Designing a nanobody against RecF

How does a binder grip a surface that mixes positive charge with oily side chains? The site on DNA replication and repair protein RecF from Pseudoalteromonas atlantica is mostly helical, with lysines and arginines set among aromatic and aliphatic residues. Nonpolar groups gain from being buried, while charged groups pay for losing their water.

The target sequence: MKLDSVQIRNLRNLQHVTFKPSHGVNFILGINGSGKSSILEAIHYLGFGRSFRTSKHKNVIQNEQESFTVFCECLEDSTTQRLGLSRSINDTVSVSINGIKGNKVSDLVSLLPVQIFTPQSSDILLGAPKLRRKYIDWCLFHVEHSFLTCSNAYSRLLKHNNALCRKQQVGYANPQRVYWTDLLAQYGSELTEFRNAMMTRLIPLITSNLAQFLPEFCVEISYYRGWEKGLELNEALTKSADRDYKNGYISVGPHKADVRFKISGKPAQEVLSRGQLRMLVAALQLATTQCLMSYTQKTCIFLLDDVGAELDAAKREVFIDRLLESNTQLFVTAIEEHQLEFIDKYQNKKMFHVEHGQVREES

The starting nanobody (VHH): EVQLVESGGGLVQPGRSLTLSCAASGFTFSEYDYSWYRQAPGKQRELVAMIYGGSTLYADSVKGRFTISRDNAKNSIYLQMNSLRPEDTALYYCAAETVDWFSGVESYDYWGQGTQVTVSS

Backbone model:
Amino acid sequence: MKLDSVQIRNLRNLQHVTFKPSHGVNFILGINGSGKSSILEAIHYLGFGRSFRTSKHKNVIQNEQESFTVFCECLEDSTTQRLGLSRSINDTVSVSINGIKGNKVSDLVSLLPVQIFTPQSSDILLGAPKLRRKYIDWCLFHVEHSFLTCSNAYSRLLKHNNALCRKQQVGYANPQRVYWTDLLAQYGSELTEFRNAMMTRLIPLITSNLAQFLPEFCVEISYYRGWEKGLELNEALTKSADRDYKNGYISVGPHKADVRFKISGKPAQEVLSRGQLRMLVAALQLATTQCLMSYTQKTCIFLLDDVGAELDAAKREVFIDRLLESNTQLFVTAIEEHQLEFIDKYQNKKMFHVEHGQVREES
Amino acid sequence: EVQLVESGGGLVQPGRSLTLSCAASGFTFSEYDYSWYRQAPGKQRELVAMIYGGSTLYADSVKGRFTISRDNAKNSIYLQMNSLRPEDTALYYCAAETVDWFSGVESYDYWGQGTQVTVSS
């Protein structure tokens, strides 16, 4: 779905903002502190159920307000959909889909595939393996119908099995331990099959994009599933059991998985400059956008925060062009219009100016 | 505030049935997955049943005898316990977990205070 209108209430400095974006590319201009990133945060909240700027929902609510609300109208096959999310200080979440309340956040998020590119997006490469697992899992959530159910089952079983390890560490044994470990292995194997299939789809797309963004490097991409090659997960869990009991947690499985990027045998983050790492991240996020369109025909909403600081002018234009080719609705923030010198070539575009939490469309 | 309140426990004879209920309040019921746990005297708390995304899982010791269900309209979770045995004697807890597919494998739990089930002649 593409956004036809957006309404934001009591989100940071945005008291009451309404605007009607283009289905193509939307340029949002303003000085630092004007509210331009808060507009992206509102849209991101519809697609993730949380902020990209903070883990604390209270920091998103405007000072002295009890809640914030984000509402949008979307076009899907000539039918208008009305979507809303509200979150209060006491952490009450309300989701509305076409006027009907009581929906899950996951129901809302599944309707609006959203991706974001920010100054912090290099954390996908520089950060912990969890961030690279989230990269794969975003694509799986939107592409594979059964992924969410499988992932949630594995998560709860992992929690239970970790608790069993901690209790056995202090001398308490559960007689049903083998049963719970076998269930963990069953769901862990299924989760790994989803991720292996997704990586098989993504690697060719990432490699193709890297030929355009980083042609001077041959980046080797591999998936580590989280346990020793040549073993079934049940066998790996059995082999690690004594260590896991000693340490109080399960040390093998898809929760230990990673995506690895190497150049000439070295981790890519040790070879690439900060600007080159941003190009690798752009290639990764373009690949998930391409995958979403290819397998589901779903429209991605793509948020580019502070594009002038993150990419040089030529790479910005190529990245935006490739995203638009994938049927993406774009929202791009910048401080000054000259950072967007190429915008005249786009037919389906809008310009918005943001000052003191107020949004004005340029006629 | 989040509250989970269990009810339906009691003293029953072996081979009989009980239905446990868990009423949830203070949050959006559909946002959570639910479980029943139990803790027998002198033993560790153990998972009995889970209901998540329309699917169910059971401990091997209760499979075929116990059924977990949820009613989103009543904000309630149930555990139907059939063919009860003395080893099912325990304090039974309802738990709720936030669905958070983007945060990894850990989530926040909410717990009830429990309801006692005693199976003896």

All structures and outcomes here are computed predictions, and none was measured. Numbering is sequential along each chain, with no antibody scheme. Each step makes swaps in the parent sequence, the best design so far. At the outset, the nanobody cannot be placed reliably on RecF.

1. What happens with S30W+S35Q+M50Q, which adds a large ring and an amide to the binding loop CDR1 and an amide to CDR2? Result: the prediction is just as poor, and the parent sequence stays. Neither design settles into a credible pose, so there are no dependable contacts to compare.

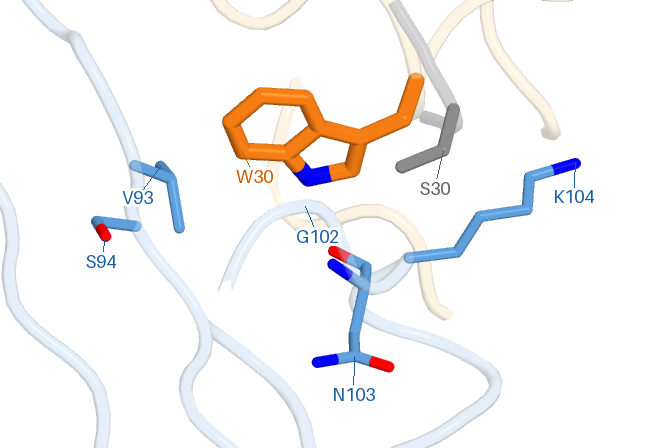
S30W near target V93, S94, G102, N103 and K104, with the old side chain gray, the new one orange and target residues blue. Here and below, any dashes link polar atoms that lie close in one sampled model; the discussion ignores those that don't recur across predictions.

2. How does V99I+V105T+Y108T, all in CDR3, fare? Result: predicted affinity increases, and the swaps are kept. The binder now has a defined pose. Its I99, a carbon larger than valine, rests against target N152, S155 and R156, while its T105 grazes target R87 and its T108 has no lasting partner. Extra packing at 99 is a plausible cause, but the threonines could matter too.

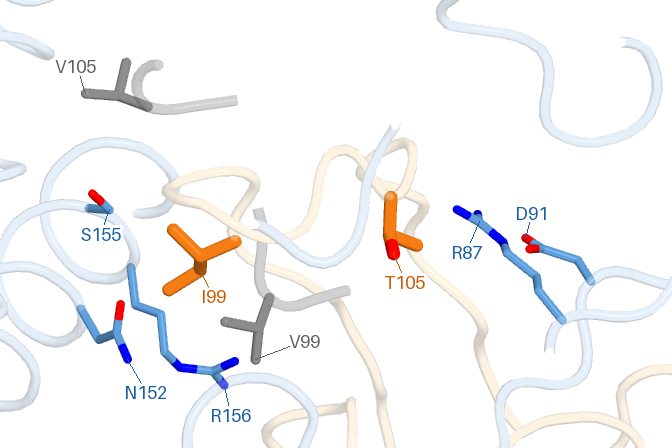
V99I+V105T, with the old binder laid onto the new pose, near target R87, D91, N152, S155 and R156.

3. What about S30N+M50L+T105E+E106T+S107T, spread over all three CDRs? Result: a large increase in predicted affinity makes this the parent sequence. Binder position 30 still skims target G102 and K104, and position 50 still leans on target R156. In CDR3, E105 gives up the faint touch on target R87, T106 meets target S155 where glutamate had no partner, and T107 brushes target K159. The pose also shifts: binder D60 and S61 gain backbone hydrogen bonds to target Q176, while binder W101 leaves target D137 and F147. The new framework contacts may explain the gain, though no single swap can claim it.

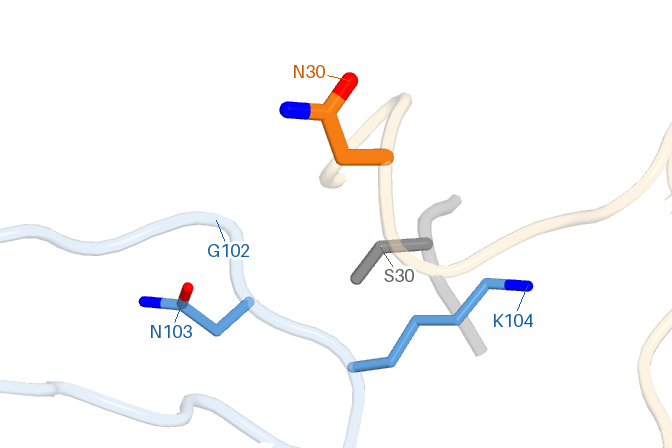
S30N beside target G102, N103 and K104.

4. Does F102Y, adding a hydroxyl to a CDR3 ring, matter? Result: predicted binding is about the same, so F102 stays. Both rings lie against target F48, R50 and K134, but tyrosine loses target W138. Elsewhere, target R156 exchanges a salt bridge with binder D33 for hydrogen bonds with binder S35 and Y37. Gains and losses may roughly cancel.

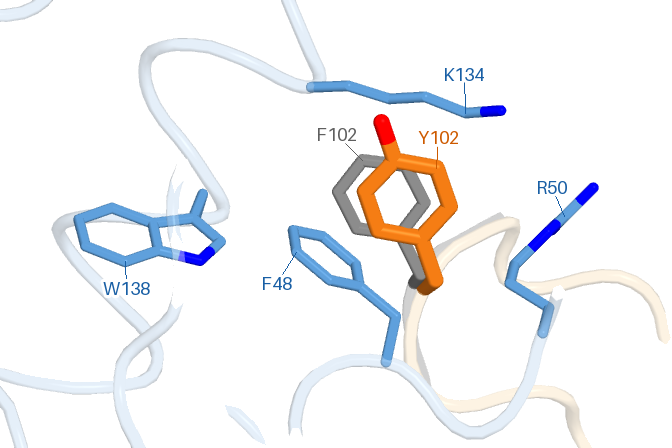
F102Y among target F48, R50, K134 and W138.

5. What if W101F+F102W+T107S exchanges the neighboring CDR3 rings and trims position 107? Result: the design comes out slightly behind in the prediction and is dropped. Binder W101 hydrogen-bonds to the backbone of target F48 and presses against target F48, V109 and F141. The new W102 takes over that role and retains target W138, but lacks the phenylalanine's contacts with target R50 and K134. Binder F101 meets target S106, V109, F141 and L148, and position 107 still grazes target K159. This largely nonpolar patch seems to accept either order, perhaps preferring the original.

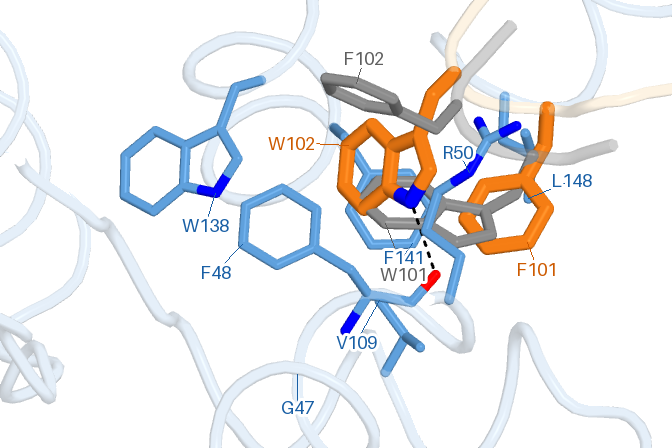
W101F+F102W with target F48, R50, V109, W138, F141 and L148.

6. What does Y58V, replacing a CDR2 ring with a small branched side chain, do? Result: predicted affinity hardly moves, and Y58 is retained. Either residue hydrogen-bonds to target Y179 through its own backbone, which probably explains why the side chain matters little.

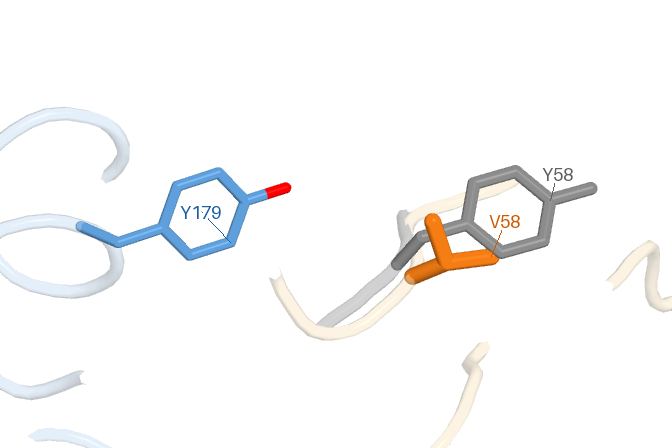
Y58V next to target Y179.

7. Where does L50W+G54D+S103T, in CDR2 and CDR3, lead? Result: it is predicted to boost binding and is carried forward. Binder L50 reaches only target R156, whereas the broader W50 also covers target A153. Binder T103 sits against target K134, which serine only brushes, and position 54 has no steady partner before or after. Binder Y37 and the T106 backbone gain hydrogen bonds to target R156 and K159 respectively, as binder D33 loses its salt bridge to that arginine. Aromatic rings pair well with arginine's flat, charged end, so W50 may contribute, but it is not tested alone.

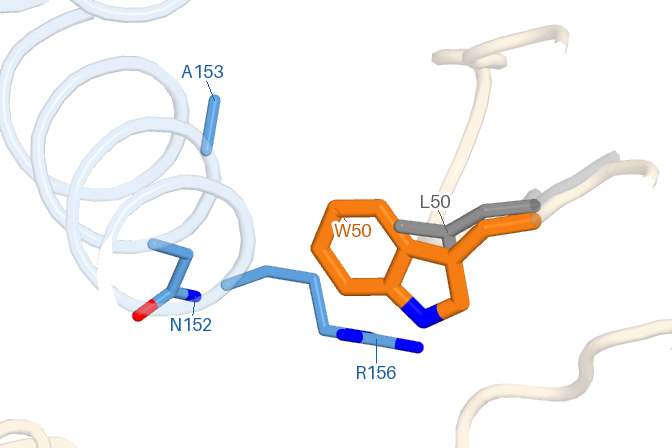
L50W with target N152, A153 and R156.

8. How does W50F+T107S+T108M, again in CDR2 and CDR3, compare? Result: the prediction is about level, and the parent sequence stands. Binder F50 holds target R156 but loses target A153. Binder M108 cannot make threonine's side-chain hydrogen bonds and loses target K159, which position 107 still skims. A new salt bridge from binder E97 to that lysine may compensate.

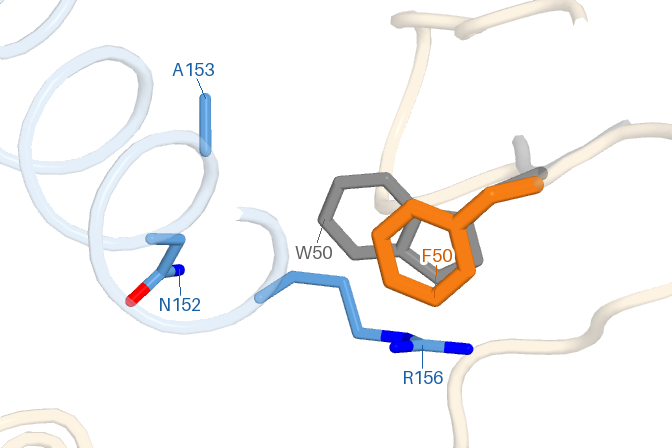
W50F with target N152, A153 and R156.

9. And W50L+D54G+T107S, which restores earlier residues in those loops? Result: this design is predicted to bind slightly more weakly and is set aside. Binder L50 keeps target R156 without target A153, while positions 54 and 107 remain peripheral. Binder D33 regains its salt bridge to target R156, and the hydrogen bonds gained in step 7 disappear. This fits a modest preference for a ring at 50, although D54G could also be responsible.

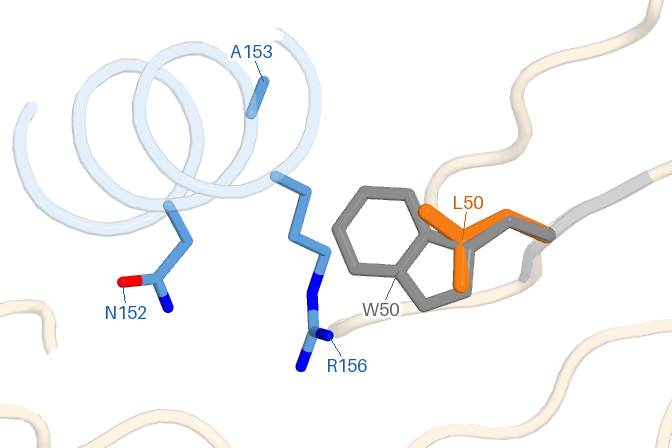
W50L with target N152, A153 and R156.

10. What follows when T106V replaces a CDR3 hydroxyl with a methyl? Result: predicted affinity is essentially unchanged, and the swap is not kept. Binder T106 lies against target K159, and valine extends that contact to target S155 and R156. The hydrogen bond to the lysine survives because it uses the binder's backbone. The wider contact brings no clear benefit by itself.

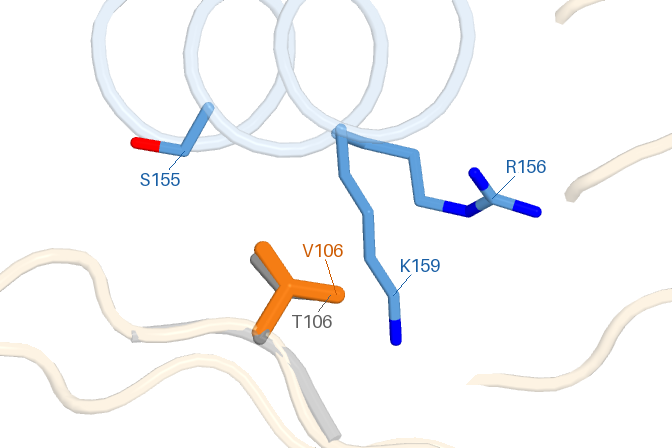
T106V beside target S155, R156 and K159.

11. What does T108M in CDR3 do alone? Result: the design roughly ties in the prediction, leaving the parent sequence in place. The hydrogen bond from binder T108 to target K159 goes, and methionine finds no stable partner. Binder D33 also loses a salt bridge with target K104, while binder E31 picks up target K104 and V105, possibly offsetting the losses.

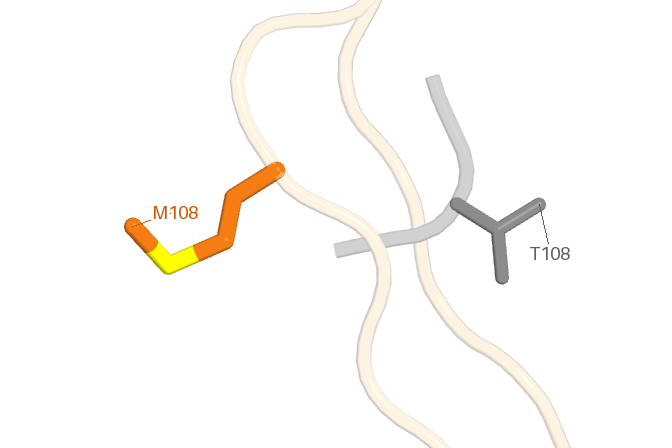
T108M, with the old binder laid onto the new pose and no target residue close enough to draw.

12. What happens when the CDR3 swaps T106V+T107S+T108M come together? Result: the combination comes out slightly ahead in the prediction and becomes the parent sequence. Binder V106 again spans target S155, R156 and K159 and keeps its backbone hydrogen bond. Binder S107 drifts off that lysine, and M108 only brushes it where threonine makes a hydrogen bond. The contacts do not explain why swaps that were neutral in steps 10 and 11 help a little alongside T107S.

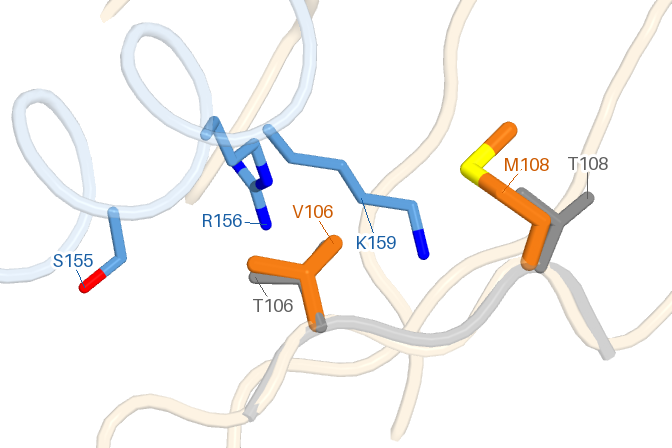
T106V+T108M with target S155, R156 and K159.

13. Does ring size in CDR2 matter when W50F is made alone? Result: predicted binding holds about steady, and W50 remains. In this background both rings rest on target R156, and the variant adds a contact between binder Y52 and target T149. The smaller ring appears sufficient.

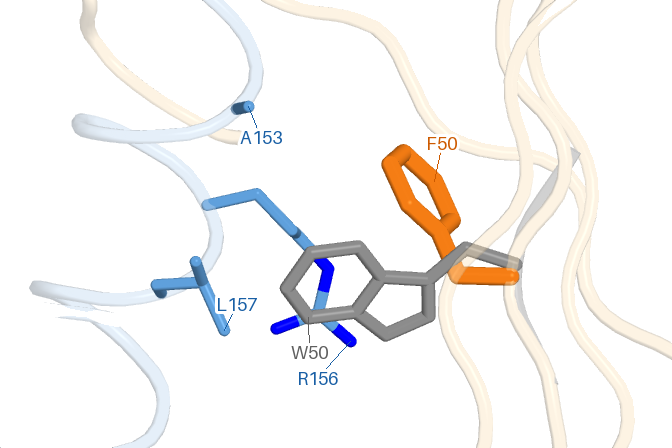
W50F near target A153, R156 and L157.

14. What comes of I99E+M108Y, placing an acid and a ring in CDR3? Result: predicted affinity decreases sharply, and the swaps are discarded. In the parent sequence, binder I99 lies against target N152 and binder M108 grazes target K159, but the variant has no reliable pose. Burying a carboxylate in place of isoleucine may be costly, even near positive residues. Yet Y108 is also present in the earlier designs that lacked a pose, so either swap, or both, could be at fault.

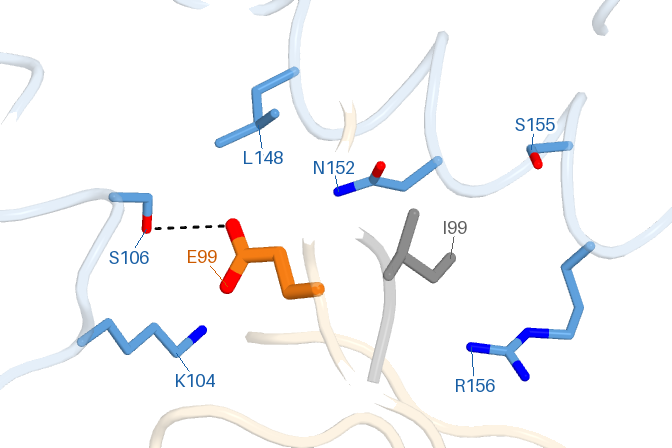
I99E with target K104, S106, L148, N152, S155 and R156.

The best design comes from step 12, far ahead of the start in the prediction and with a confidently modelled interface. It carries S30N+M50W+G54D+V99I+S103T+V105E+E106V+Y108M.

Its sequence: EVQLVESGGGLVQPGRSLTLSCAASGFTFNEYDYSWYRQAPGKQRELVAWIYGDSTLYADSVKGRFTISRDNAKNSIYLQMNSLRPEDTALYYCAAETIDWFTGEVSMDYWGQGTQVTVSS

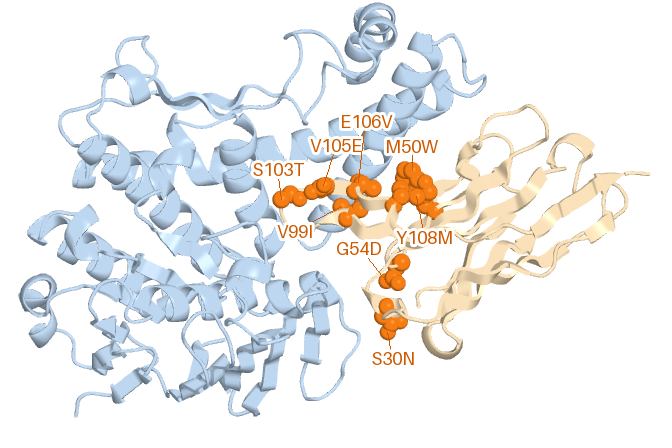
The whole final complex, with the target pale blue, the binder pale orange and side chains that differ from the start as orange spheres.

So what does RecF want from a binder? The predictions favor aromatic rings at binder 101 and 102, covering target F48, V109, W138 and F141. They also lean toward tryptophan or phenylalanine at binder 50 against target R156, isoleucine at 99 against target N152, and a small branched residue at 106, whose backbone bonds to target K159. Acids sit where they have partners: binder D33, E97 and D100 pair with target K104, R156 and R50 respectively, though none was varied. The framework takes part too, with binder L47 against target H160 and W180, and binder E46, D60 and S61 hydrogen-bonding to target Q176.

Binder positions 58 and 107 appear tolerant of the swaps tried. The predictions argue mildly against the combinations that reverse the CDR3 rings or return to L50 and G54, and strongly against pairing glutamate at 99 with tyrosine at 108.